Fitting an antibody Fv to an ArsR-family regulator

The surface this antibody Fv covers is mostly helical, with a stretch of strand alongside, and belongs to an ArsR-family DNA-binding transcriptional regulator from Pseudomonadota. Nonpolar side chains lie under the heavy chain, while the light chain reaches the N-terminal helix and an acidic patch. All structures and binding effects described here come from computation, not measurement.

Target sequence: MVKHDDVQLDLVFAALADGTRRRVLTQLEQGSYSVSELAQQHAMSLPGFMKHLAVLEAAGLIARSKQGRIVRCTLEAEPMQEAAQWIAHYERYWNAQLDALGRYLYHEEQTCTQANTPEKSASSAITPSVPTKSGARGPSRKR

Starting Fv: VH: EVQLVESGGGLVQPGGSLRLSCAASGFTEVIGNMHWVRQAPGKGLEWVAATYALVNIETYADSVKGRFTISADTSKNTAYLQMNSLRAEDTAVYYCARFVYGSKSDDDYWGQGTLVTVSS VL: DIQMTQSPSSLSASVGDRVTITCRASQSVYRYLAWYQQKPGKAPKLLIYSASNLQSGVPSRFSGSRSGTDFTLTISSLQPEDFATYYCQQQSSSYTFGQGTKVEIK

Folding the sequences together gives this model.
């Protein structure tokens, strides 16, 4: 049973729903940085950047510490574990649905094969899955 | 230098309304969360509501849902608690607070509280 | 709302005693639990965050620990300034406080 911690989980997902904030977190994977160092990497106003840091801090994804006059930021990854566990629950659910579908399709294929009398002339090409791709699976190409 | 100051408390009759304010001053950083916590005379602490206005998340204790509304004006660093349909059991000192999460060198900030008395 | 069952509700102790206060959460709050100290007429003061991390400026005689949904605040050697009421607070959902533990002079 996946336990939903509504407020904390909401804060994490809200914080991660922004490209600038995700880039800041990626920067912090390499170590601590001052607020000035982080701000230099982003083309936006300082007040706008500080709002992003406030969102990350409220979600518990960064910590600030004062070292003399300098405020340094560090990554706090623990709250991401909770979000990752939530996502992983649905991955397991989805995989179970795909396994069930695979068993159904296998049984249906065997039933259709047994119902058809084997005739020599029915070697027609069966490629109907290509021309009508309504799903956008094909765009898994590179950037 | 950093302060949270509550205002708006007072005496009100049951069924009445009050609006509390929490003004933050001396913060050099944008404030990402504000909370209201109350304490009835001689009783323990009770969390009331929180706002994370930068991401439009508000949450309430079950005891106040539908009657209280928390809001914030981030340009003024001020949070508000609109209290409607007040009851005797809402009598308490109301604190505003900014909670620390993940910071080892900062402290929580709490106001000194404002008294709300709900009595006929 | 998550219930936080704090015990004992009060205790009497002498300076130098080891004091232990417990909180049990009604469901998992992971490590999102804080301990606060409150003296009469004052706002609460944070002691422990994230279950076991000592807040800056708090004496090392305070410690916190977690075992599943059970959380413990320990004062290793009680000092005169430690007579106060202590609260746990879960910070996972709804930010619920325990009912408090009053620590009094024996």
């Amino acid at each position: 049973m996946v336990k939903h911690d509504d407020v904390q989980l909401d804060l994490v997902f809200a914080a991660l729903a922004d490209g600038t904030r995700r880039r800041v977190l990626t920067q912090l994977e390499q170590g601590s940085y001052s607020v000035s160092e982080l701000a230099q990497q982003h083309a936006m106003s300082l007040p706008g950047f500080m709002k992003h840091l406030a969102v990350l801090e409220a979600a518990g994804l960064i910590a600030r510490s004062k070292q003399g006059r300098i405020v340094r930021c560090t990554l706090e990854a623990e709250p991401m574990q909770e979000a990752a566990q939530w996502i992983a629950h649905y991955e397991r659910y989805w995989n179970a649905q795909l396994d069930a579908l695979g068993r159904y399709l296998y049984h249906e294929e065997q039933t259709c094969t047994q119902a058809n009398t084997p005739e020599k002339s029915a070697s027609s090409a069966i490629t109907p899955s290509v021309p009508t791709k309504s799903g956008a699976r094909g765009p898994s190409r590179k950037r | 230098e950093v302060q949270l100051v509550e205002s708006g408390g007072g005496l009100v009759q049951p069924g009445g309304s009050l609006r509390l304010s929490c003004a933050a001053s001396g913060f050099t950083e944008v404030i990402g969360n504000m909370h209201w916590v109350r304490q009835a005379p001689g009783k323990g602490l009770e969390w009331v509501a929180a706002t994370y206005a930068l991401v439009n998340i508000e949450t309430y204790a079950d005891s106040v849902k539908g009657r209280f509304t928390i809001s914030a004006d981030t340009s003024k660093n001020t949070a508000y608690l609109q209290m409607n349909s007040l009851r005797a059991e809402d009598t308490a000192v109301y604190y505003c607070a900014r909670f620390v999460y993940g910071s080892k060198s900062d402290d929580d900030y709490w106001g000194q509280g404002t008294l709300v008395t709900v009595s006929s | 709302d998550i219930q936080m069952t704090q015990s004992p509700s009060s205790l009497s102790a002498s300076v130098g005693d080891r004091v232990t206060i417990t909180c049990r959460a009604s469901q998992s709050v992971y490590r999102y639990l804080a301990w606060y100290q409150q003296k009469p007429g004052k706002a609460p003061k944070l002691l422990i965050y994230s279950a076991s991390n000592l807040q800056s400026g708090v004496p090392s005689r305070f410690s916190g620990s977690r075992s599943g949904t059970d959380f413990t605040l320990t004062i290793s050697s009680l000092q005169p300034e430690d007579f106060a009421t202590y609260y746990c607070q879960q910070q996972s959902s709804s930010y619920t406080f325990g009912q408090g533990t009053k620590v009094e002079i024996k």

Binder residues carry H: for the heavy chain or L: for the light chain and are numbered sequentially along each. Target residues have no prefix. Each round is compared with the working design, the best so far, which is initially the starting Fv.

Q: Round 1 tries H:Val55Ile/L:Tyr32Phe. How does the design fare?

A: It ranks far worse, and the working design stays. H:Val55 in CDR-H2 rests against Ala14 and Val55 of the target, and L:Tyr32 in CDR-L1 against Gln8. The variant cannot be placed reliably, so its contacts are unknown. Isoleucine's extra carbon may crowd a snug site, or the tyrosine hydroxyl may matter, but neither swap is tested alone.

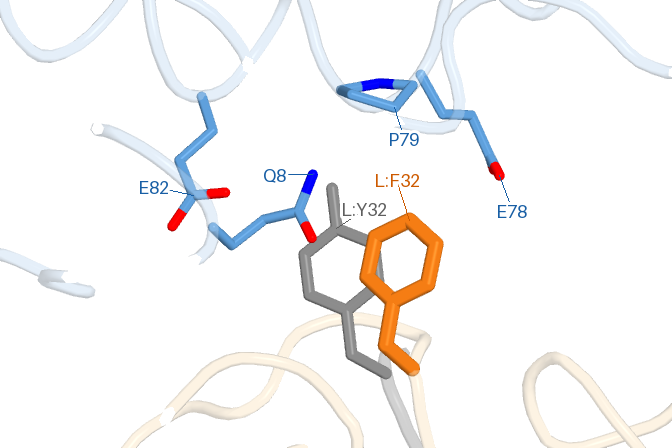
L:Tyr32Phe is overlaid on the earlier pose, with the old side chain gray, the new one orange, and target Gln8, Glu78, Pro79 and Glu82 blue. These views use one predicted model apiece and draw its polar contacts as dashes; the text counts only contacts that most of the models share.

Q: What does H:Tyr101Thr/L:Ser94Gly do in round 2?

A: Predicted binding is about the same, and the pair is not kept. H:Tyr101 in CDR-H3 only grazes Glu57 and Gly60, whereas threonine hydrogen-bonds to the Ala58 backbone. In CDR-L3, L:Ser94 brushes Val7, and glycine brushes Asp5 as well. The new bond may simply replace one to water, bringing little net gain.

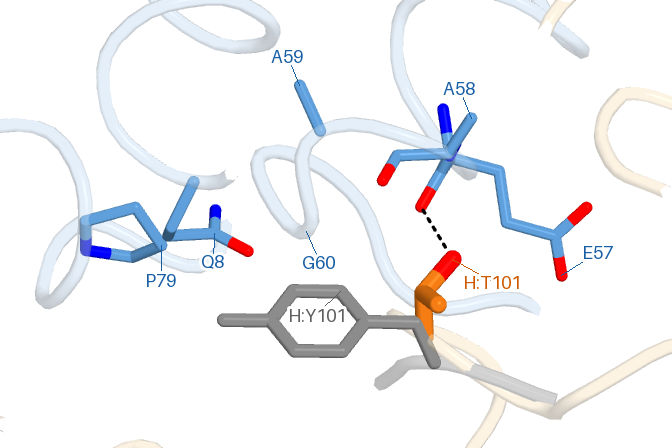
H:Tyr101Thr is shown with target Glu57, Ala58 and Gly60.

Q: Round 3 combines H:Asn33Gly/H:Gly102Arg/L:Gln91Leu. What follows?

A: The variant is predicted to bind more tightly and becomes the working design. H:Gly102 in CDR-H3 hardly reaches Ala63 and Glu76, while arginine lies against Gln8 and Pro79. H:33 in CDR-H1 has no lasting contact either way, and L:91 in CDR-L3 gives up a faint one with Gln8. Elsewhere, H:Ser105 settles against Arg64, while Gln8 loses its packing with L:Tyr32 and its backbone hydrogen bond with L:Ser92. A long, positive side chain near the acidic patch is a plausible benefit, though the credit belongs to the swaps together.

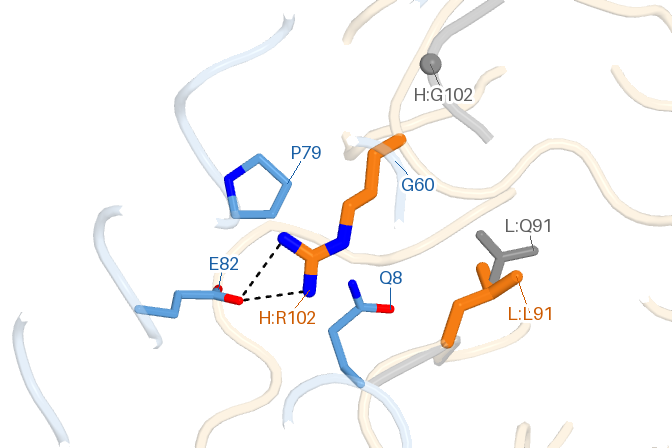
H:Gly102Arg/L:Gln91Leu appears with target Gln8, Pro79 and Glu82, the old binder overlaid on the new pose.

Q: How does H:Asn56Glu/H:Ile57Tyr, in CDR-H2, compare in round 4?

A: It ranks worse and is dropped. H:56 stays clear of the target. Tyrosine keeps the packing of H:Ile57 against Asp10 and Leu11, reaches Val7 and hydrogen-bonds to Asp10, while H:Ser105 leaves Arg64. These mostly richer contacts do not explain the result. The ring may fit awkwardly, or glutamate may be unwelcome near an acidic helix.

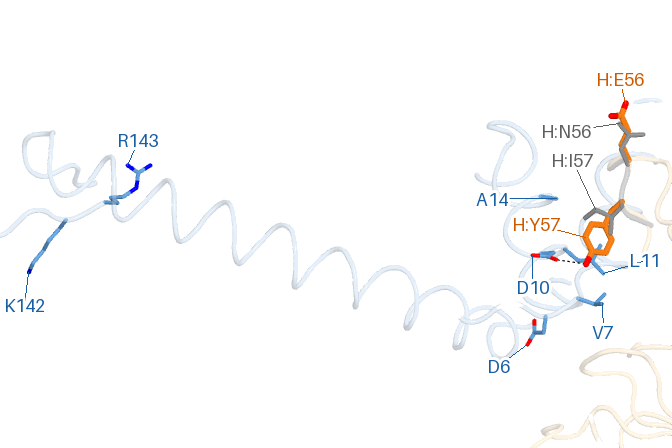
H:Asn56Glu/H:Ile57Tyr is drawn with target Val7, Asp10, Leu11 and Ala14.

Q: Round 5 makes the single swap H:Tyr52Glu. What is the effect?

A: The variant is predicted to bind more weakly, so tyrosine stays. Both side chains at this CDR-H2 position lie against Leu11 and Ala58. Putting a carboxylate on that nonpolar surface probably costs hydration without supplying a charged partner. Renewed packing of L:Tyr32 on Gln8, and backbone hydrogen bonds from L:Ser92 to Val7 and Gln8, do not compensate.

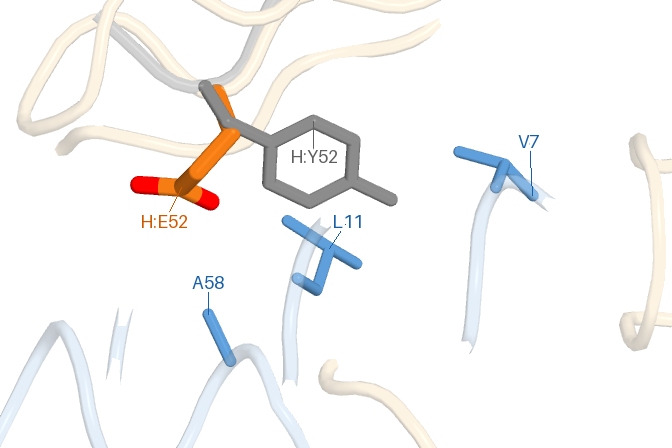
H:Tyr52Glu is seen beside target Val7, Leu11 and Ala58.

Q: What happens with H:Arg102Ser/H:Ser103Asp in round 6?

A: The design ranks far worse, and both swaps are discarded. In the working design's CDR-H3, H:Arg102 meets Gln8 and Pro79, and H:Ser103 skims Ala63. No dependable binding arrangement emerges for the variant. Removing a positive charge and adding a negative one near the acidic patch could cause repulsion, and serine lacks arginine's reach.

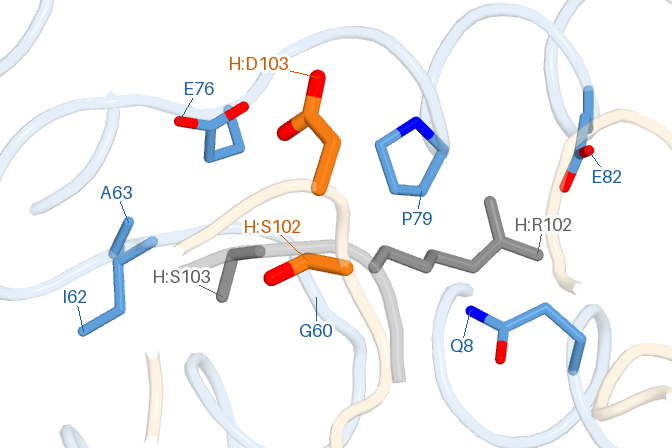
H:Arg102Ser/H:Ser103Asp is superimposed on the earlier pose, with target Gln8, Ala63, Glu76, Pro79 and Glu82.

Q: Round 7 tests H:Asn56Gln. Where does it rank?

A: It ranks about level, and asparagine is retained. Neither amide holds a contact with the target, so the added length probably just extends from CDR-H2 into solvent.

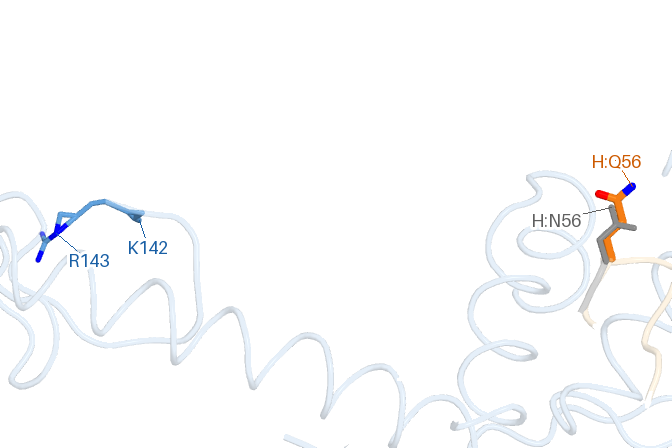
H:Asn56Gln is shown with target Lys142 and Arg143.

Q: What comes of H:Tyr52Phe/H:Ile57Lys/L:Arg31Glu in round 8?

A: This variant is predicted to bind far more weakly and is set aside. Beforehand, H:Tyr52 covers Leu11 and Ala58, H:Ile57 covers Asp10 and Leu11, and L:Arg31 in CDR-L1 forms a salt bridge with Glu78. The new placement is too uncertain to read. Glutamate facing Glu78 and lysine beside Leu11 are both plausible liabilities, but their effects cannot be separated from that of losing the tyrosine hydroxyl.

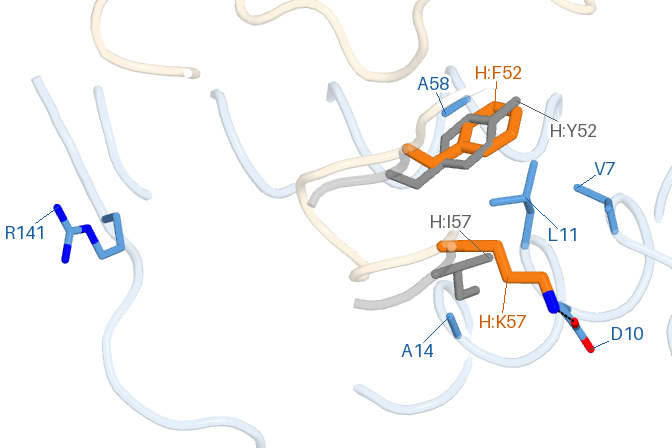
H:Tyr52Phe/H:Ile57Lys appears with target Asp10, Leu11 and Ala58.

Q: Round 9 brings H:Tyr52Ile/L:Ser93Lys/L:Tyr95Val. How does it do?

A: It ranks far worse, leaving the working design unchanged. The swaps remove the H:Tyr52 ring from Leu11 and Ala58 and the L:Tyr95 ring in CDR-L3 from Val7, and put lysine where L:Ser93 grazes Asp5. There is no trustworthy model of the resulting complex. Shorter, branched side chains may fail to span the gaps the rings fill, although lysine could also contribute.

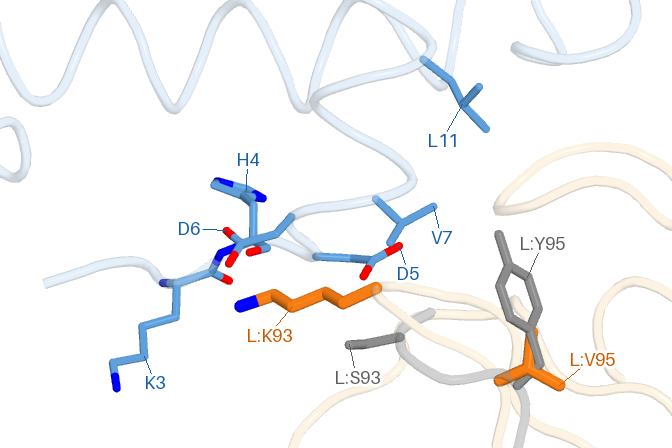
L:Ser93Lys/L:Tyr95Val is overlaid on the earlier pose, near target Asp5, Val7 and Leu11.

Q: What does L:Ser94Gly do on its own in round 10?

A: It ranks better and joins the working design. Serine here has no steady partner, whereas the glycine backbone hydrogen-bonds to Gln8. H:Arg102 leaves Pro79, H:Ser105 leaves Arg64, and H:Asp106 no longer sits near the like-charged Glu57. Glycine may let CDR-L3 turn its backbone toward the target. The same swap brings no gain in round 2, so either H:Tyr101Thr masks it there or it depends on the round 3 swaps.

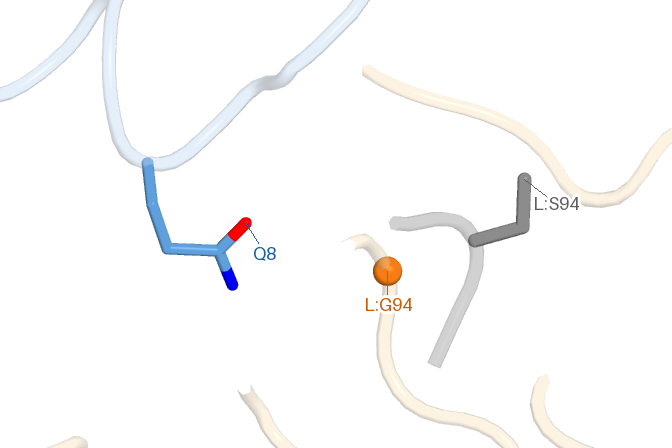
L:Ser94Gly is drawn with target Gln8.

Q: Round 11 puts H:Val30Pro into CDR-H1. What is the result?

A: Predicted binding is essentially unchanged, and valine stays. H:Val30 sits against Met50, Lys51 and Ala54, and proline keeps Met50 and Lys51. H:Glu29 gains packing on Met50, while H:Arg98 loses its salt bridge with Glu57. Another compact nonpolar residue seems tolerable here, with gains and losses perhaps cancelling.

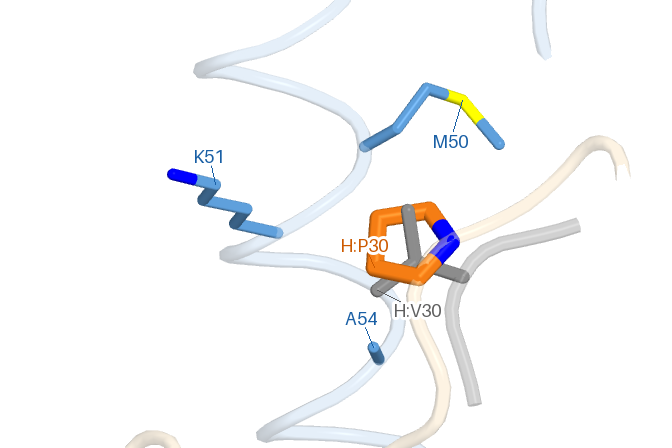
H:Val30Pro is seen with target Met50, Lys51 and Ala54.

Q: How does L:Tyr30Gly/L:Ser92Gly fare in round 12?

A: The design is predicted to bind more tightly, and both swaps are carried forward. By now L:Tyr30 in CDR-L1 only skims Glu78, and glycine makes no lasting contact. In CDR-L3, L:92 keeps glancing contacts with Asp6 and Gln8 but leaves Lys3. The contacts do not account for the gain; the loops may settle more easily with glycine.

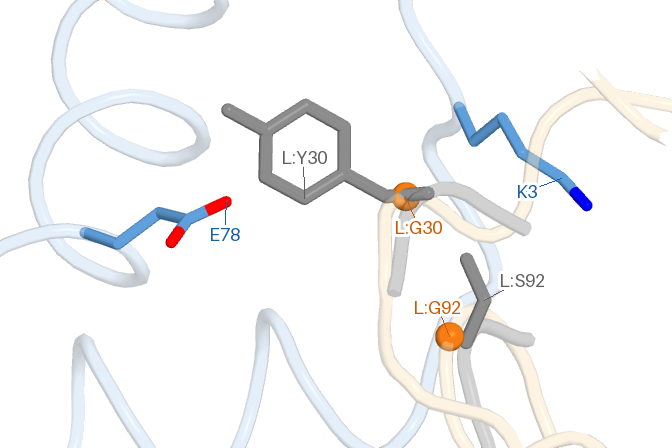
L:Tyr30Gly/L:Ser92Gly is shown with target Lys3 and Glu78.

Q: Round 13 tries H:Leu54Phe/H:Ser103Gly/L:Ser93Thr. How does it compare?

A: It ranks worse and is not adopted. H:Leu54 in CDR-H2 rests on Lys51 and Val55. Phenylalanine adds Ala54, but H:Val30 loses Met50. H:Ser103, now packed against Ala63, becomes a glycine that merely brushes Gly60, and the faint contacts of L:93 with Lys3, Asp6 and Gln8 shrink to Asp6 alone. Crowding by the ring or the loss of Ala63 packing could be responsible.

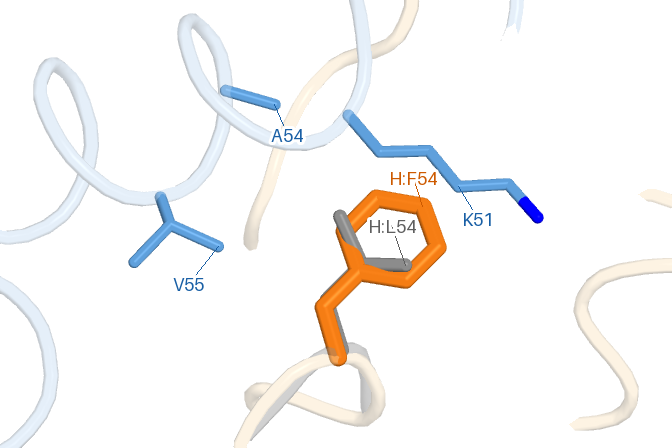
H:Leu54Phe appears beside target Lys51, Ala54 and Val55.

Q: What is the effect of H:Gly32Tyr in round 14?

A: With tyrosine the design is predicted to bind more weakly, so glycine remains. H:Gly32 in CDR-H1 scarcely meets Ala54 and Ala58. The ring packs against both and against Val55, but H:Val30 loses Met50 and Ala54. The added bulk seems to win its contacts by displacing a neighbour.

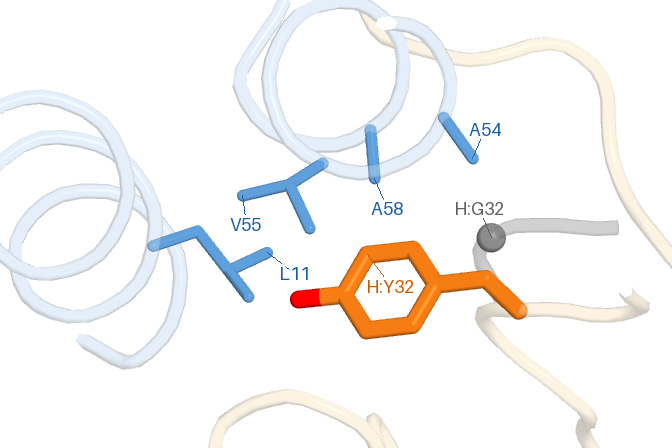
H:Gly32Tyr is drawn with target Leu11, Ala54, Val55 and Ala58.

Q: Round 15 tests H:Ser103Arg in CDR-H3. What happens?

A: The variant ranks worse, and serine is kept. Serine sits against Ala63, which arginine only grazes. H:Tyr101 gains packing on Gln8 and L:Tyr32 a hydrogen bond to Glu78, but L:Arg31 loses a salt bridge with Glu76 and L:Tyr95 comes off Gln8. The long side chain may fit poorly and shift nearby loops, despite a charge that suits the acidic patch.

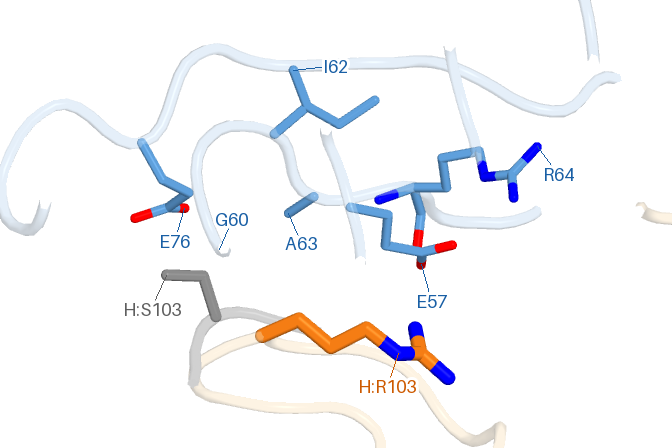
H:Ser103Arg is shown among target Glu57, Ala63, Arg64 and Glu76.

The best design overall is the one from round 12, carrying H:Asn33Gly/H:Gly102Arg/L:Tyr30Gly/L:Gln91Leu/L:Ser92Gly/L:Ser94Gly. It ranks far better than the start, and its interface is predicted with moderate confidence.

Final Fv: VH: EVQLVESGGGLVQPGGSLRLSCAASGFTEVIGGMHWVRQAPGKGLEWVAATYALVNIETYADSVKGRFTISADTSKNTAYLQMNSLRAEDTAVYYCARFVYRSKSDDDYWGQGTLVTVSS VL: DIQMTQSPSSLSASVGDRVTITCRASQSVGRYLAWYQQKPGKAPKLLIYSASNLQSGVPSRFSGSRSGTDFTLTISSLQPEDFATYYCQQLGSGYTFGQGTKVEIK

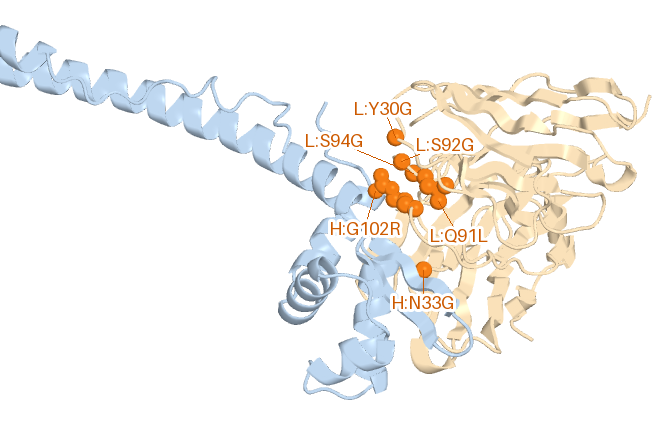
The whole final complex has the target in pale blue and the binder in pale orange, with side chains that differ from the start as orange spheres.

For this target, the predictions favor close nonpolar packing on the helices. That means an aromatic H:Tyr52 on Leu11 and Ala58, aliphatic side chains at H:54, H:55 and H:57 across Leu11, Ala14, Lys51 and Val55, and a compact residue at H:30 by Met50. H:Thr59 and L:Tyr95 cover Val7. H:Tyr101 lies on Glu57 and Ala58, and the small H:Ser103 on Ala63.

At the acidic patch they favor positive charge, with L:Arg31 pairing with Glu76 and Glu78, and H:Arg102 with Glu82. They also favor glycine at L:94, whose backbone joins that of L:Leu91 in hydrogen-bonding to Gln8, and glycines at L:30 and L:92 taken together.

On single swaps, the predictions argue against glutamate at H:52 and bulky side chains at H:32 or H:103. Less certainly, since the swaps come in groups, they argue against enlarging the aliphatic CDR-H2 residues, removing the rings at H:52 and L:95, or turning negative charge toward the acidic patch.